Substitutions in an antibody Fv against a bacterial S4 domain protein

The starting design is an antibody Fv that sits across a short helix and the neighbouring loops of a bacterial RNA-binding S4 domain-containing protein. The structures here are computed rather than measured, so read every effect on binding as a prediction.

Target: MNFTIEGEWIELCQLLKACNLCESGGAAKTLIQGGLVLVDGSVEQRRRKKIYPGQTVLCKDICITTK

Starting design: VH: QVQLQESGPGLVKPSETLSLTCTVSGGSISSDDYIWGWIRQPPGKGLEWIGSIVGLEITFYNPSLKSRVTISVDTSKNQFSLKMNSMTAADTAVYYCARAKLNNDDDSEKSQGIRFDYWGQGTLVTVSS VL: QSALTQPPSVSGAPGQRVAISCTGSSANIGAGNYVHWYQQLPRTAPKLLIYGSSNRASGVPDRFSGSQSGTSASLVITGLQPEDEADYFCQSLDSRKQAIVFGTGTKVTVL

In silico complex, binder last:
């Protein structure tokens, strides 16, 4: 799925919520800190990681492409 | 002190569905810091992760079992459960419920990963006619 | 099925050093995922022993140590004691499968 970033970047935890992978910030935090989220093919465990346009985020077979 | 206890039938017939419940005491299942999981161990063999539920919302399953497994949570009873369809003799094992906690400061860049810090005592499930 | 390979058994006399390997792949240990170790005494549930590859859980003696390099990890027991006779399992996360994986298990025998 595609996601358009409205500013320069979005925090990873906010991206997961905005894309409806999670309803709560707690679930998003736990997924990320648990190592269940890939950013550009690498494990990302920092919930406040800045995601820029042109990146790929993968979780539970859902692929988010940022613009 | 948090304690986990498995409950359910010890004997299941081939092709039937296993239902197990894990009751959590001394703590709340509603915390968003935890991952709740099911792990099994056939007699004399190793540990096999069945699946987990993250943040009360997101389930992840062992790919080899995914088609037969459902994990659910009942926060009002402080419980989480395992259903496993189409049981065979190969599914005979001790079944454990377990908790993983992520001890991360919000300022930390990296957690130390999913590790199971509390386990139930285990319950033997035998699949036999 | 398990993705992490361990030797089936190791043995040593009291006071000796034993090492248990845990071999994974680029999808799990090699993806930067930590390795945890569990001790399982006979007829009991596993108990967390080492987490984050090298940190001892509360109450674990100094003779237990862990390390990780590349796609593998190691648990070392120095000064082997009779009470260390148990099964030991490593555990990590497989990022490609998004699945928790355990090692095949190692029985430690104290001679």

H: and L: mark the binder's heavy and light chains, and unprefixed residues belong to the target. Numbering is sequential along each chain and follows no antibody scheme.

In the middle of the site, H:Ile35, H:Val54, H:Ile58, H:Phe60, H:Leu102, H:Ile114 and L:Leu93 cover a patch running from Thr30 to Leu36. Polar contacts surround them. H:Glu57 hydrogen-bonds to Glu23 and Ser24, H:Thr59 and L:Gln98 hold Lys60, H:Asp33 and H:Asp106 form salt bridges with Lys29, and the framework residue H:Lys66 pairs with Asp61. Each trial modifies the best design so far, called the template, and is compared with it.

Trial 1 changes H:aspartate 32 to asparagine and H:glycine 55 to aspartate. Predicted binding is impaired. H:Asp55 gains packing and a hydrogen bond to the backbone of Ala27, but H:Asn32 lets go of Gly26 and Thr30. H:Glu57 and H:Thr59 also lose contacts, so the new bond seems to come at the cost of disturbing CDR-H2.

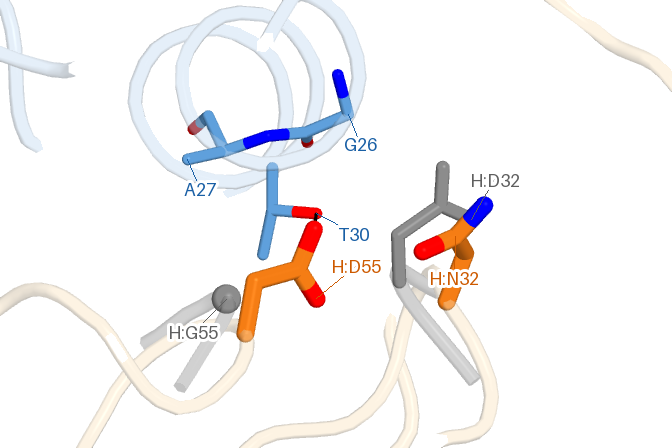
H:glycine 55 to aspartate and H:aspartate 32 to asparagine near Gly26, Ala27 and Thr30, with old side chains gray, new ones orange and target residues blue. Each close-up shows one of several predicted models, with close polar atoms joined by dashes; only those that persist from model to model count as bonds in the text.

Trial 2 changes H:glutamate 57 to glutamine and H:serine 111 to glycine. Relative to the template, this makes an equivalent binder in the model, and neither is kept. The glutamine still engages Glu23 but gives up the bonds to Ser24, while the glycine trades Gln33 for a backbone hydrogen bond to Gln45. The new polar contacts may roughly replace the old.

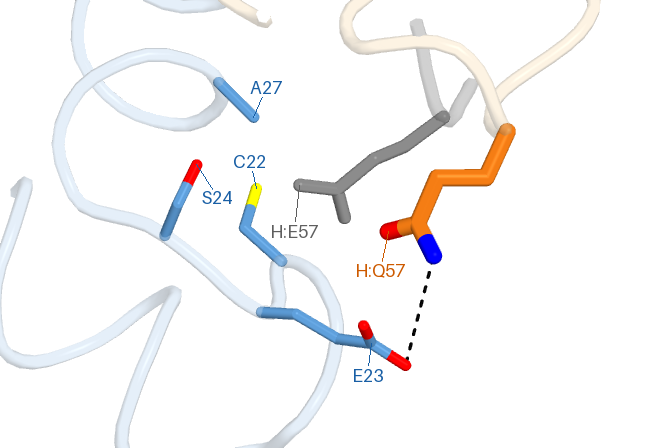
H:glutamate 57 to glutamine beside Cys22, Glu23, Ser24 and Ala27.

Trial 3 changes H:aspartate 33 to histidine and H:glycine 55 to isoleucine. The variant is predicted to be a weaker binder. Histidine forfeits the salt bridge with Lys29. Isoleucine rests against Ala27, yet H:Asp32, H:Glu57 and H:Thr59 all shed contacts, which suggests that a branched side chain crowds this corner.

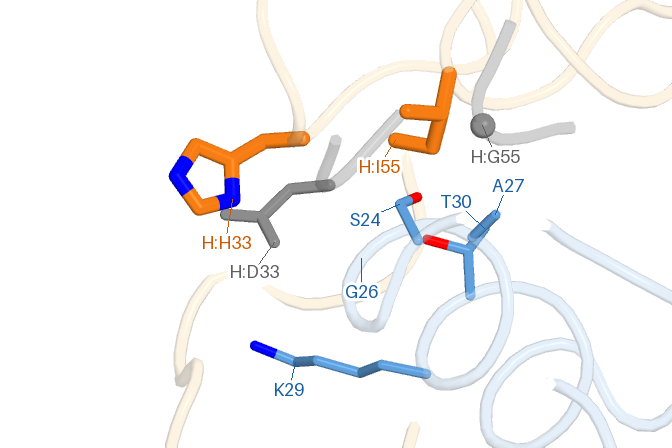
H:glycine 55 to isoleucine and H:aspartate 33 to histidine near Ala27, Lys29 and Thr30.

Trial 4 changes H:isoleucine 114 to leucine and L:alanine 31 to proline. This Fv is expected to bind much like the template, which stays. Leucine keeps Gly34 but misses Leu36, nearby CDR-H3 packing thins, and the proline, like the alanine, has no lasting contact. The contacts do not explain why these losses are tolerated.

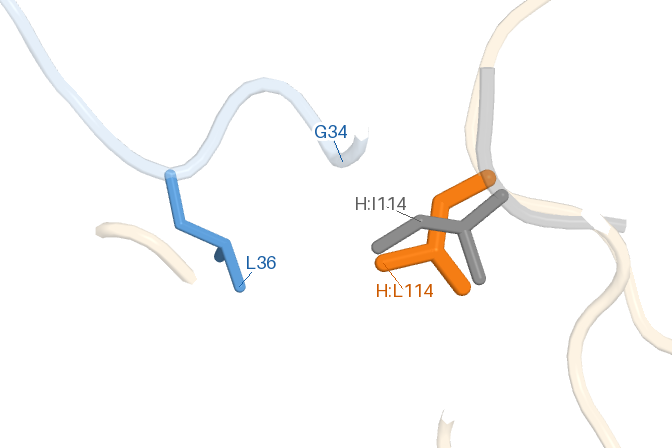
H:isoleucine 114 to leucine beside Gly34 and Leu36.

Trial 5 changes H:aspartate 33 to glutamate and L:asparagine 33 to phenylalanine. Computed binding is impaired. The phenylalanine adds packing against Gly35 and Val43, but the glutamate loses Lys29 and only grazes Thr30. Keeping the charge does not keep the salt bridge, probably because the extra methylene misplaces the carboxylate.

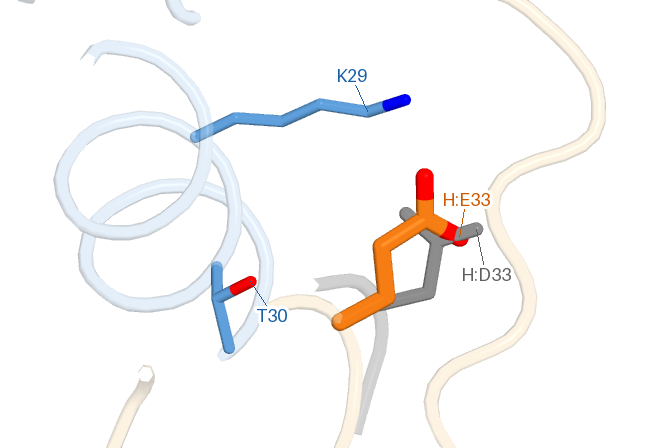
H:aspartate 33 to glutamate near Lys29 and Thr30.

Trial 6 changes H:phenylalanine 60 to leucine and H:aspartate 106 to isoleucine. Together they make a poorer predicted binder. The aromatic ring spans Leu31, Leu36 and Lys60, whereas leucine reaches only Leu36. H:Ile106 exchanges the Lys29 salt bridge for contact with Arg47, and H:Thr59 loses a hydrogen bond to Lys60. Either substitution could be responsible.

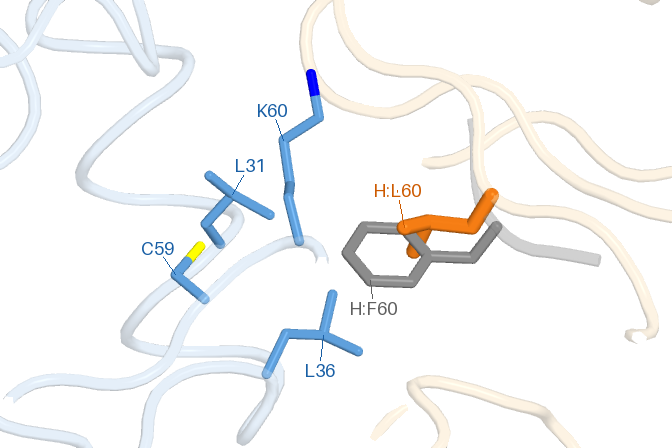
H:phenylalanine 60 to leucine among Leu31, Leu36, Cys59 and Lys60.

Trial 7 changes H:glycine 55 to serine and H:asparagine 104 to leucine. The variant is modelled as an equally effective binder and is not carried forward. Serine settles against Ala27, H:Glu57 loses its bond to the Ser24 backbone, and H:104 has no steady contact either way. A small side chain apparently fits at H:55 without a net benefit.

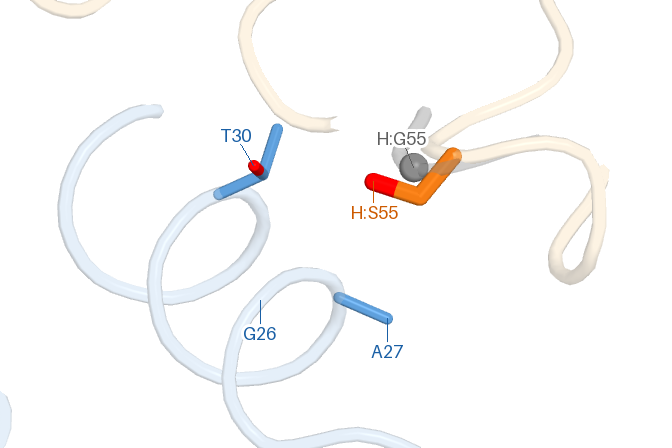
H:glycine 55 to serine beside Gly26, Ala27 and Thr30.

Trial 8 changes H:isoleucine 58 to arginine, H:threonine 59 to glutamine, H:aspartate 106 to tryptophan and H:serine 111 to histidine. The Fv is predicted to bind far more loosely. The original residues engage Leu31, Lys60, Lys29 and Gln33 respectively, but the variant cannot be placed reliably, so its contacts are unknown. Putting a charge beside hydrophobic Leu31 is one plausible problem.

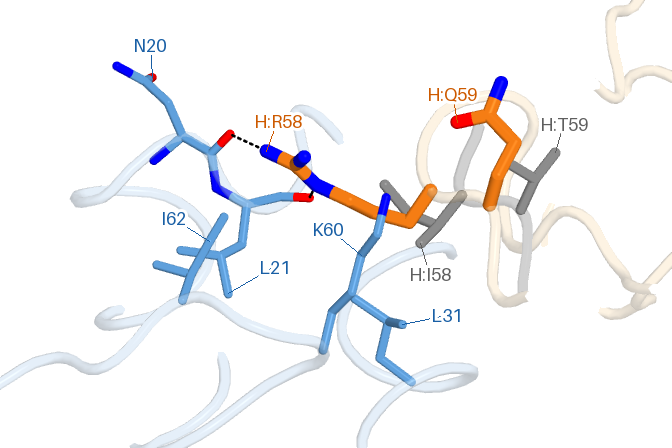
H:isoleucine 58 to arginine and H:threonine 59 to glutamine near Leu21, Leu31 and Lys60.

Trial 9 changes H:aspartate 32 to serine, H:glycine 55 to aspartate, H:leucine 102 to asparagine and H:serine 111 to valine. Modelled binding is impaired. H:Asn102 bonds to the Thr30 backbone and H:Val111 lies against Gln33 and Gln45, but H:Ser32 loses Gly26. H:Asp55 again meets Ala27 while H:Glu57 and H:Thr59 lose hydrogen bonds, echoing trial 1 and casting suspicion on that aspartate.

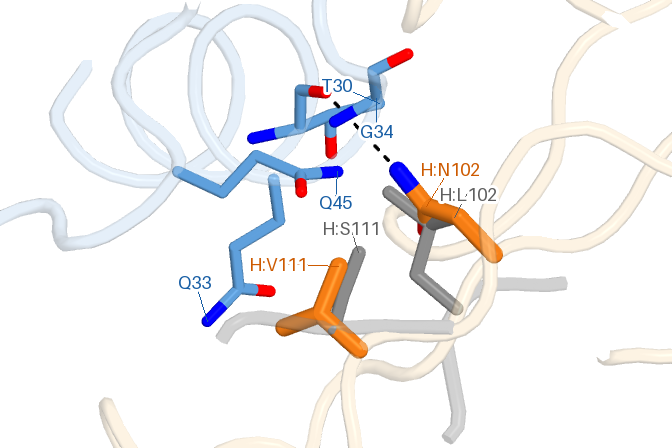
H:leucine 102 to asparagine and H:serine 111 to valine near Thr30, Gln33, Gly34 and Gln45.

Trial 10 changes H:tyrosine 34 to leucine and H:serine 111 to histidine. This makes a better predicted binder, which becomes the template. Where serine engages only Gln33, histidine hydrogen-bonds to that residue and packs against both it and Gln45. A flat polar ring suits glutamine amides and is the likelier contributor, since H:34 merely brushes Thr30 in both forms, though the two are not tested separately.

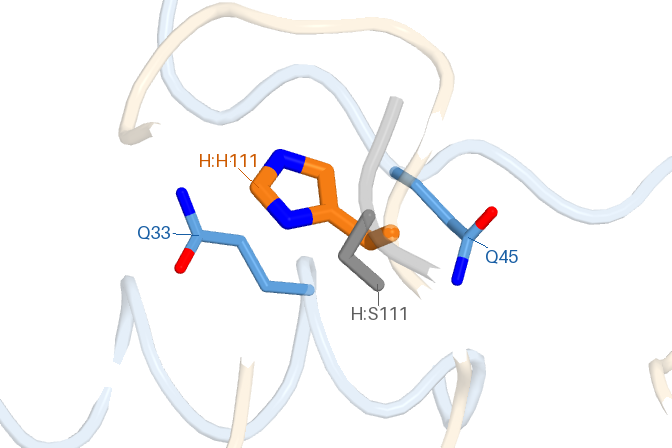
H:serine 111 to histidine beside Gln33 and Gln45.

Trial 11 changes H:glutamate 57 to glycine and H:leucine 102 to glutamate. The variant is expected to be a much weaker binder. Glycine removes the whole hydrogen-bond network with Glu23 and Ser24. H:Glu102 loses Thr30 and sets a charge against Gln33 and Gly34 with no salt bridge to compensate. L:Gln98 also slips away from Cys59.

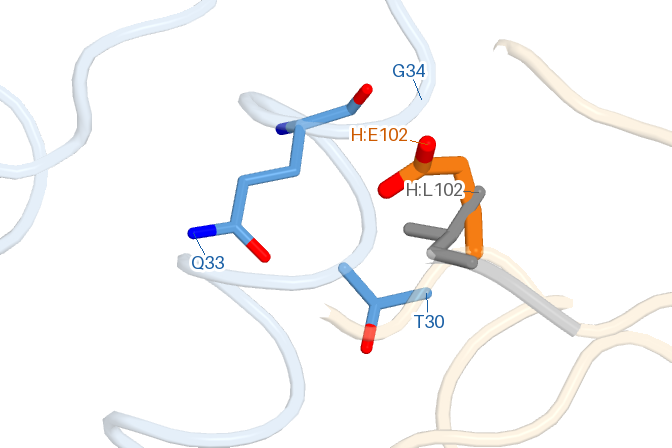
H:leucine 102 to glutamate near Thr30, Gln33 and Gly34.

Trial 12 changes H:asparagine 103 to glycine and L:alanine 31 to phenylalanine. The Fv binds more tightly in the model, and both substitutions join the template. Alanine hardly reaches Val43, while phenylalanine covers Leu38 and Val43, plausibly burying hydrophobic surface that was going unused. A close approach between the negative charges of H:Glu57 and Glu23 also disappears. H:103 has no steady contact before or after, but glycine could alter the loop's shape.

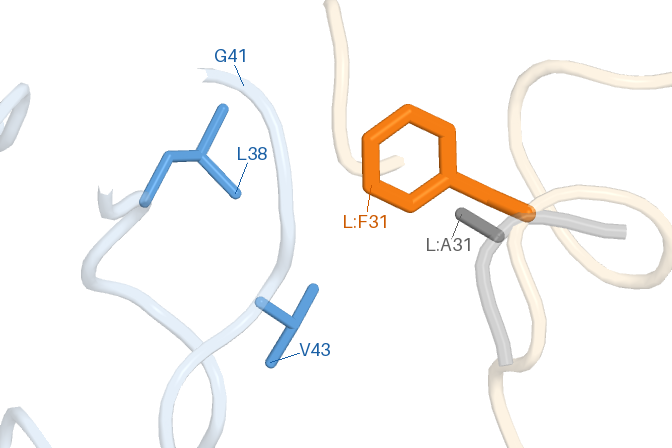
L:alanine 31 to phenylalanine beside Leu38, Gly41 and Val43.

Trial 13 changes H:phenylalanine 60 to glutamate and H:histidine 111 to threonine. Relative to the template, this makes a far poorer predicted binder. No dependable bound structure emerges. Judging from the old contacts, a carboxylate is ill suited to the ring's place against Leu31 and Leu36, and threonine may not reproduce the histidine's hold on Gln33.

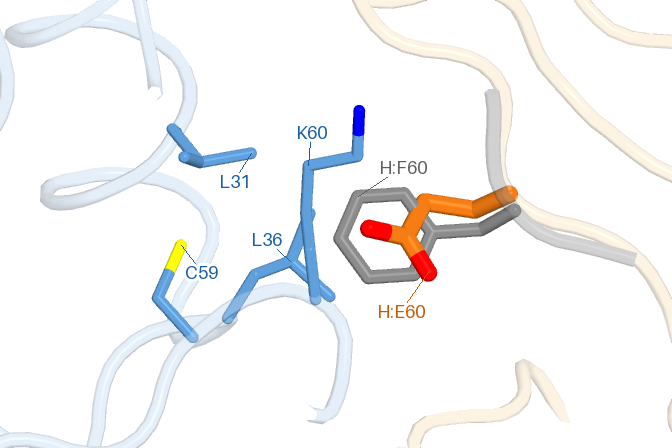
H:phenylalanine 60 to glutamate among Leu31, Leu36, Cys59 and Lys60.

Trial 14 changes H:leucine 102 to asparagine and L:phenylalanine 31 back to alanine. Predicted binding is impaired. The packing against Leu38 and Val43 vanishes, the asparagine only skims Thr30, Gln33 and Gly34, and H:Glu57 again sits near the like charge of Glu23. This fits a useful role for L:Phe31, although the asparagine may share the blame.

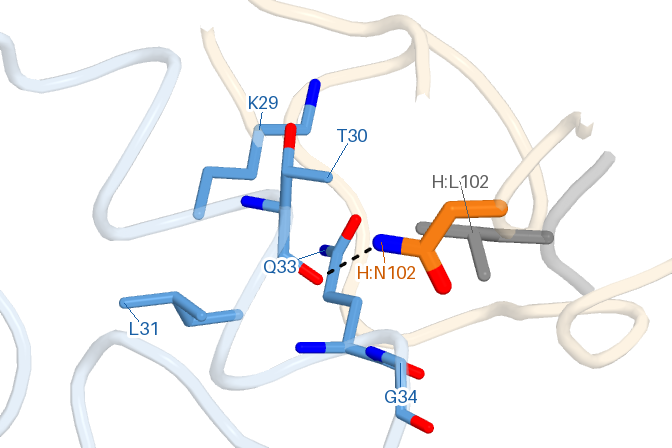
H:leucine 102 to asparagine near Thr30, Gln33 and Gly34.

Trial 15 changes H:aspartate 32 to tyrosine and H:glycine 55 to leucine. The variant is computed to be a much weaker binder, and its position on the target is uncertain. In the template, H:Asp32 contacts Ser24, Gly26 and Thr30, and H:Gly55 lies just off Ala27. Two bulky replacements probably need more room than the start of this helix offers.

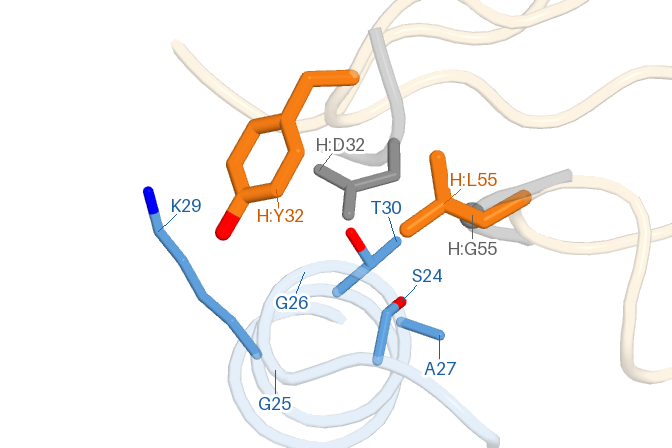
H:aspartate 32 to tyrosine and H:glycine 55 to leucine near Ser24, Gly26, Ala27 and Thr30.

Trial 16 changes H:aspartate 32 to histidine, H:leucine 34 back to tyrosine, H:leucine 102 to serine and L:tyrosine 34 to asparagine. The Fv is predicted to bind more tightly, and all four are kept. H:His32 retains Gly26 and Thr30 but drops the bond to Ser24. H:Ser102 replaces leucine's packing with a hydrogen bond to the Thr30 backbone, and H:His111 gains packing against Gln45. H:Tyr34 only brushes Thr30, and L:34 remains unengaged. The smaller serine may let CDR-H3 settle, but no single substitution can be credited.

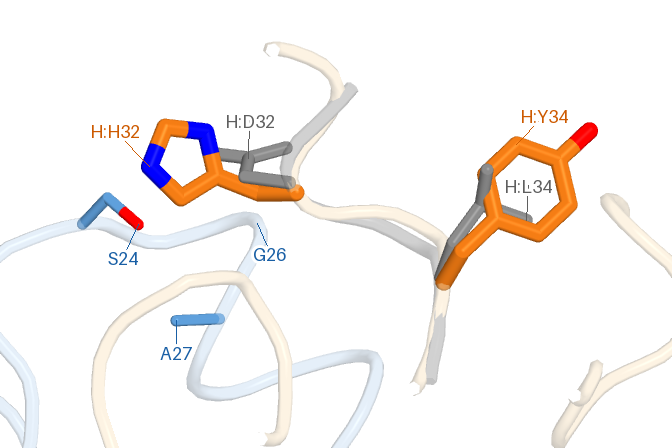
H:aspartate 32 to histidine and H:leucine 34 to tyrosine, shown with Ser24, Gly26 and Ala27.

The trial 16 design is the best overall, with a confidently modelled interface and far better predicted binding than the start. It carries H:His32, H:Ser102, H:Gly103, H:His111, L:Phe31 and L:Asn34.

Final design: VH: QVQLQESGPGLVKPSETLSLTCTVSGGSISSHDYIWGWIRQPPGKGLEWIGSIVGLEITFYNPSLKSRVTISVDTSKNQFSLKMNSMTAADTAVYYCARAKSGNDDDSEKHQGIRFDYWGQGTLVTVSS VL: QSALTQPPSVSGAPGQRVAISCTGSSANIGFGNNVHWYQQLPRTAPKLLIYGSSNRASGVPDRFSGSQSGTSASLVITGLQPEDEADYFCQSLDSRKQAIVFGTGTKVTVL

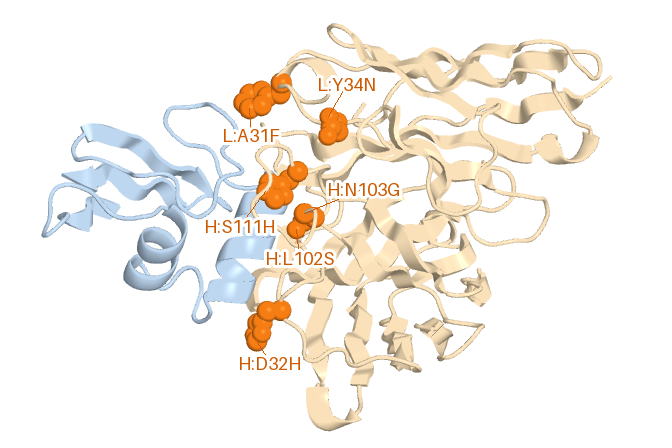
The final complex, with the target pale blue, the binder pale orange and side chains that differ from the start as orange spheres.

For this target, the predictions favor a hydrophobic centre. Keep an aromatic ring at H:60 over Leu31, Leu36 and Lys60, supported by aliphatic side chains at H:35, H:54, H:58, H:114 and L:93, and extend that surface to Leu38 and Val43 with phenylalanine at L:31.

Around the rim, they favor well-placed polar groups: H:Glu57 at Glu23 and Ser24, where glutamine appears tolerable, H:Thr59 and L:Gln98 at Lys60, and histidine at H:111 against Gln33 and Gln45. H:102 can pack as leucine or hydrogen-bond as serine, and H:32 accepts aspartate or histidine, both of which hold Gly26 and Thr30. The final salt bridges join H:Lys66 to Asp61 and H:Asp107 to Arg47. Those to Lys29 are absent from the final interface, although every variant replacing H:Asp33 or H:Asp106 fares worse.

The predictions disfavor anything larger than serine at H:55, new charges in the hydrophobic centre, loss of the ring at H:60, removal of the side chain at H:57, and asparagine or glutamate at H:102. Each of these preferences is inferred from substitutions made in combination, so trust most those that recur across trials.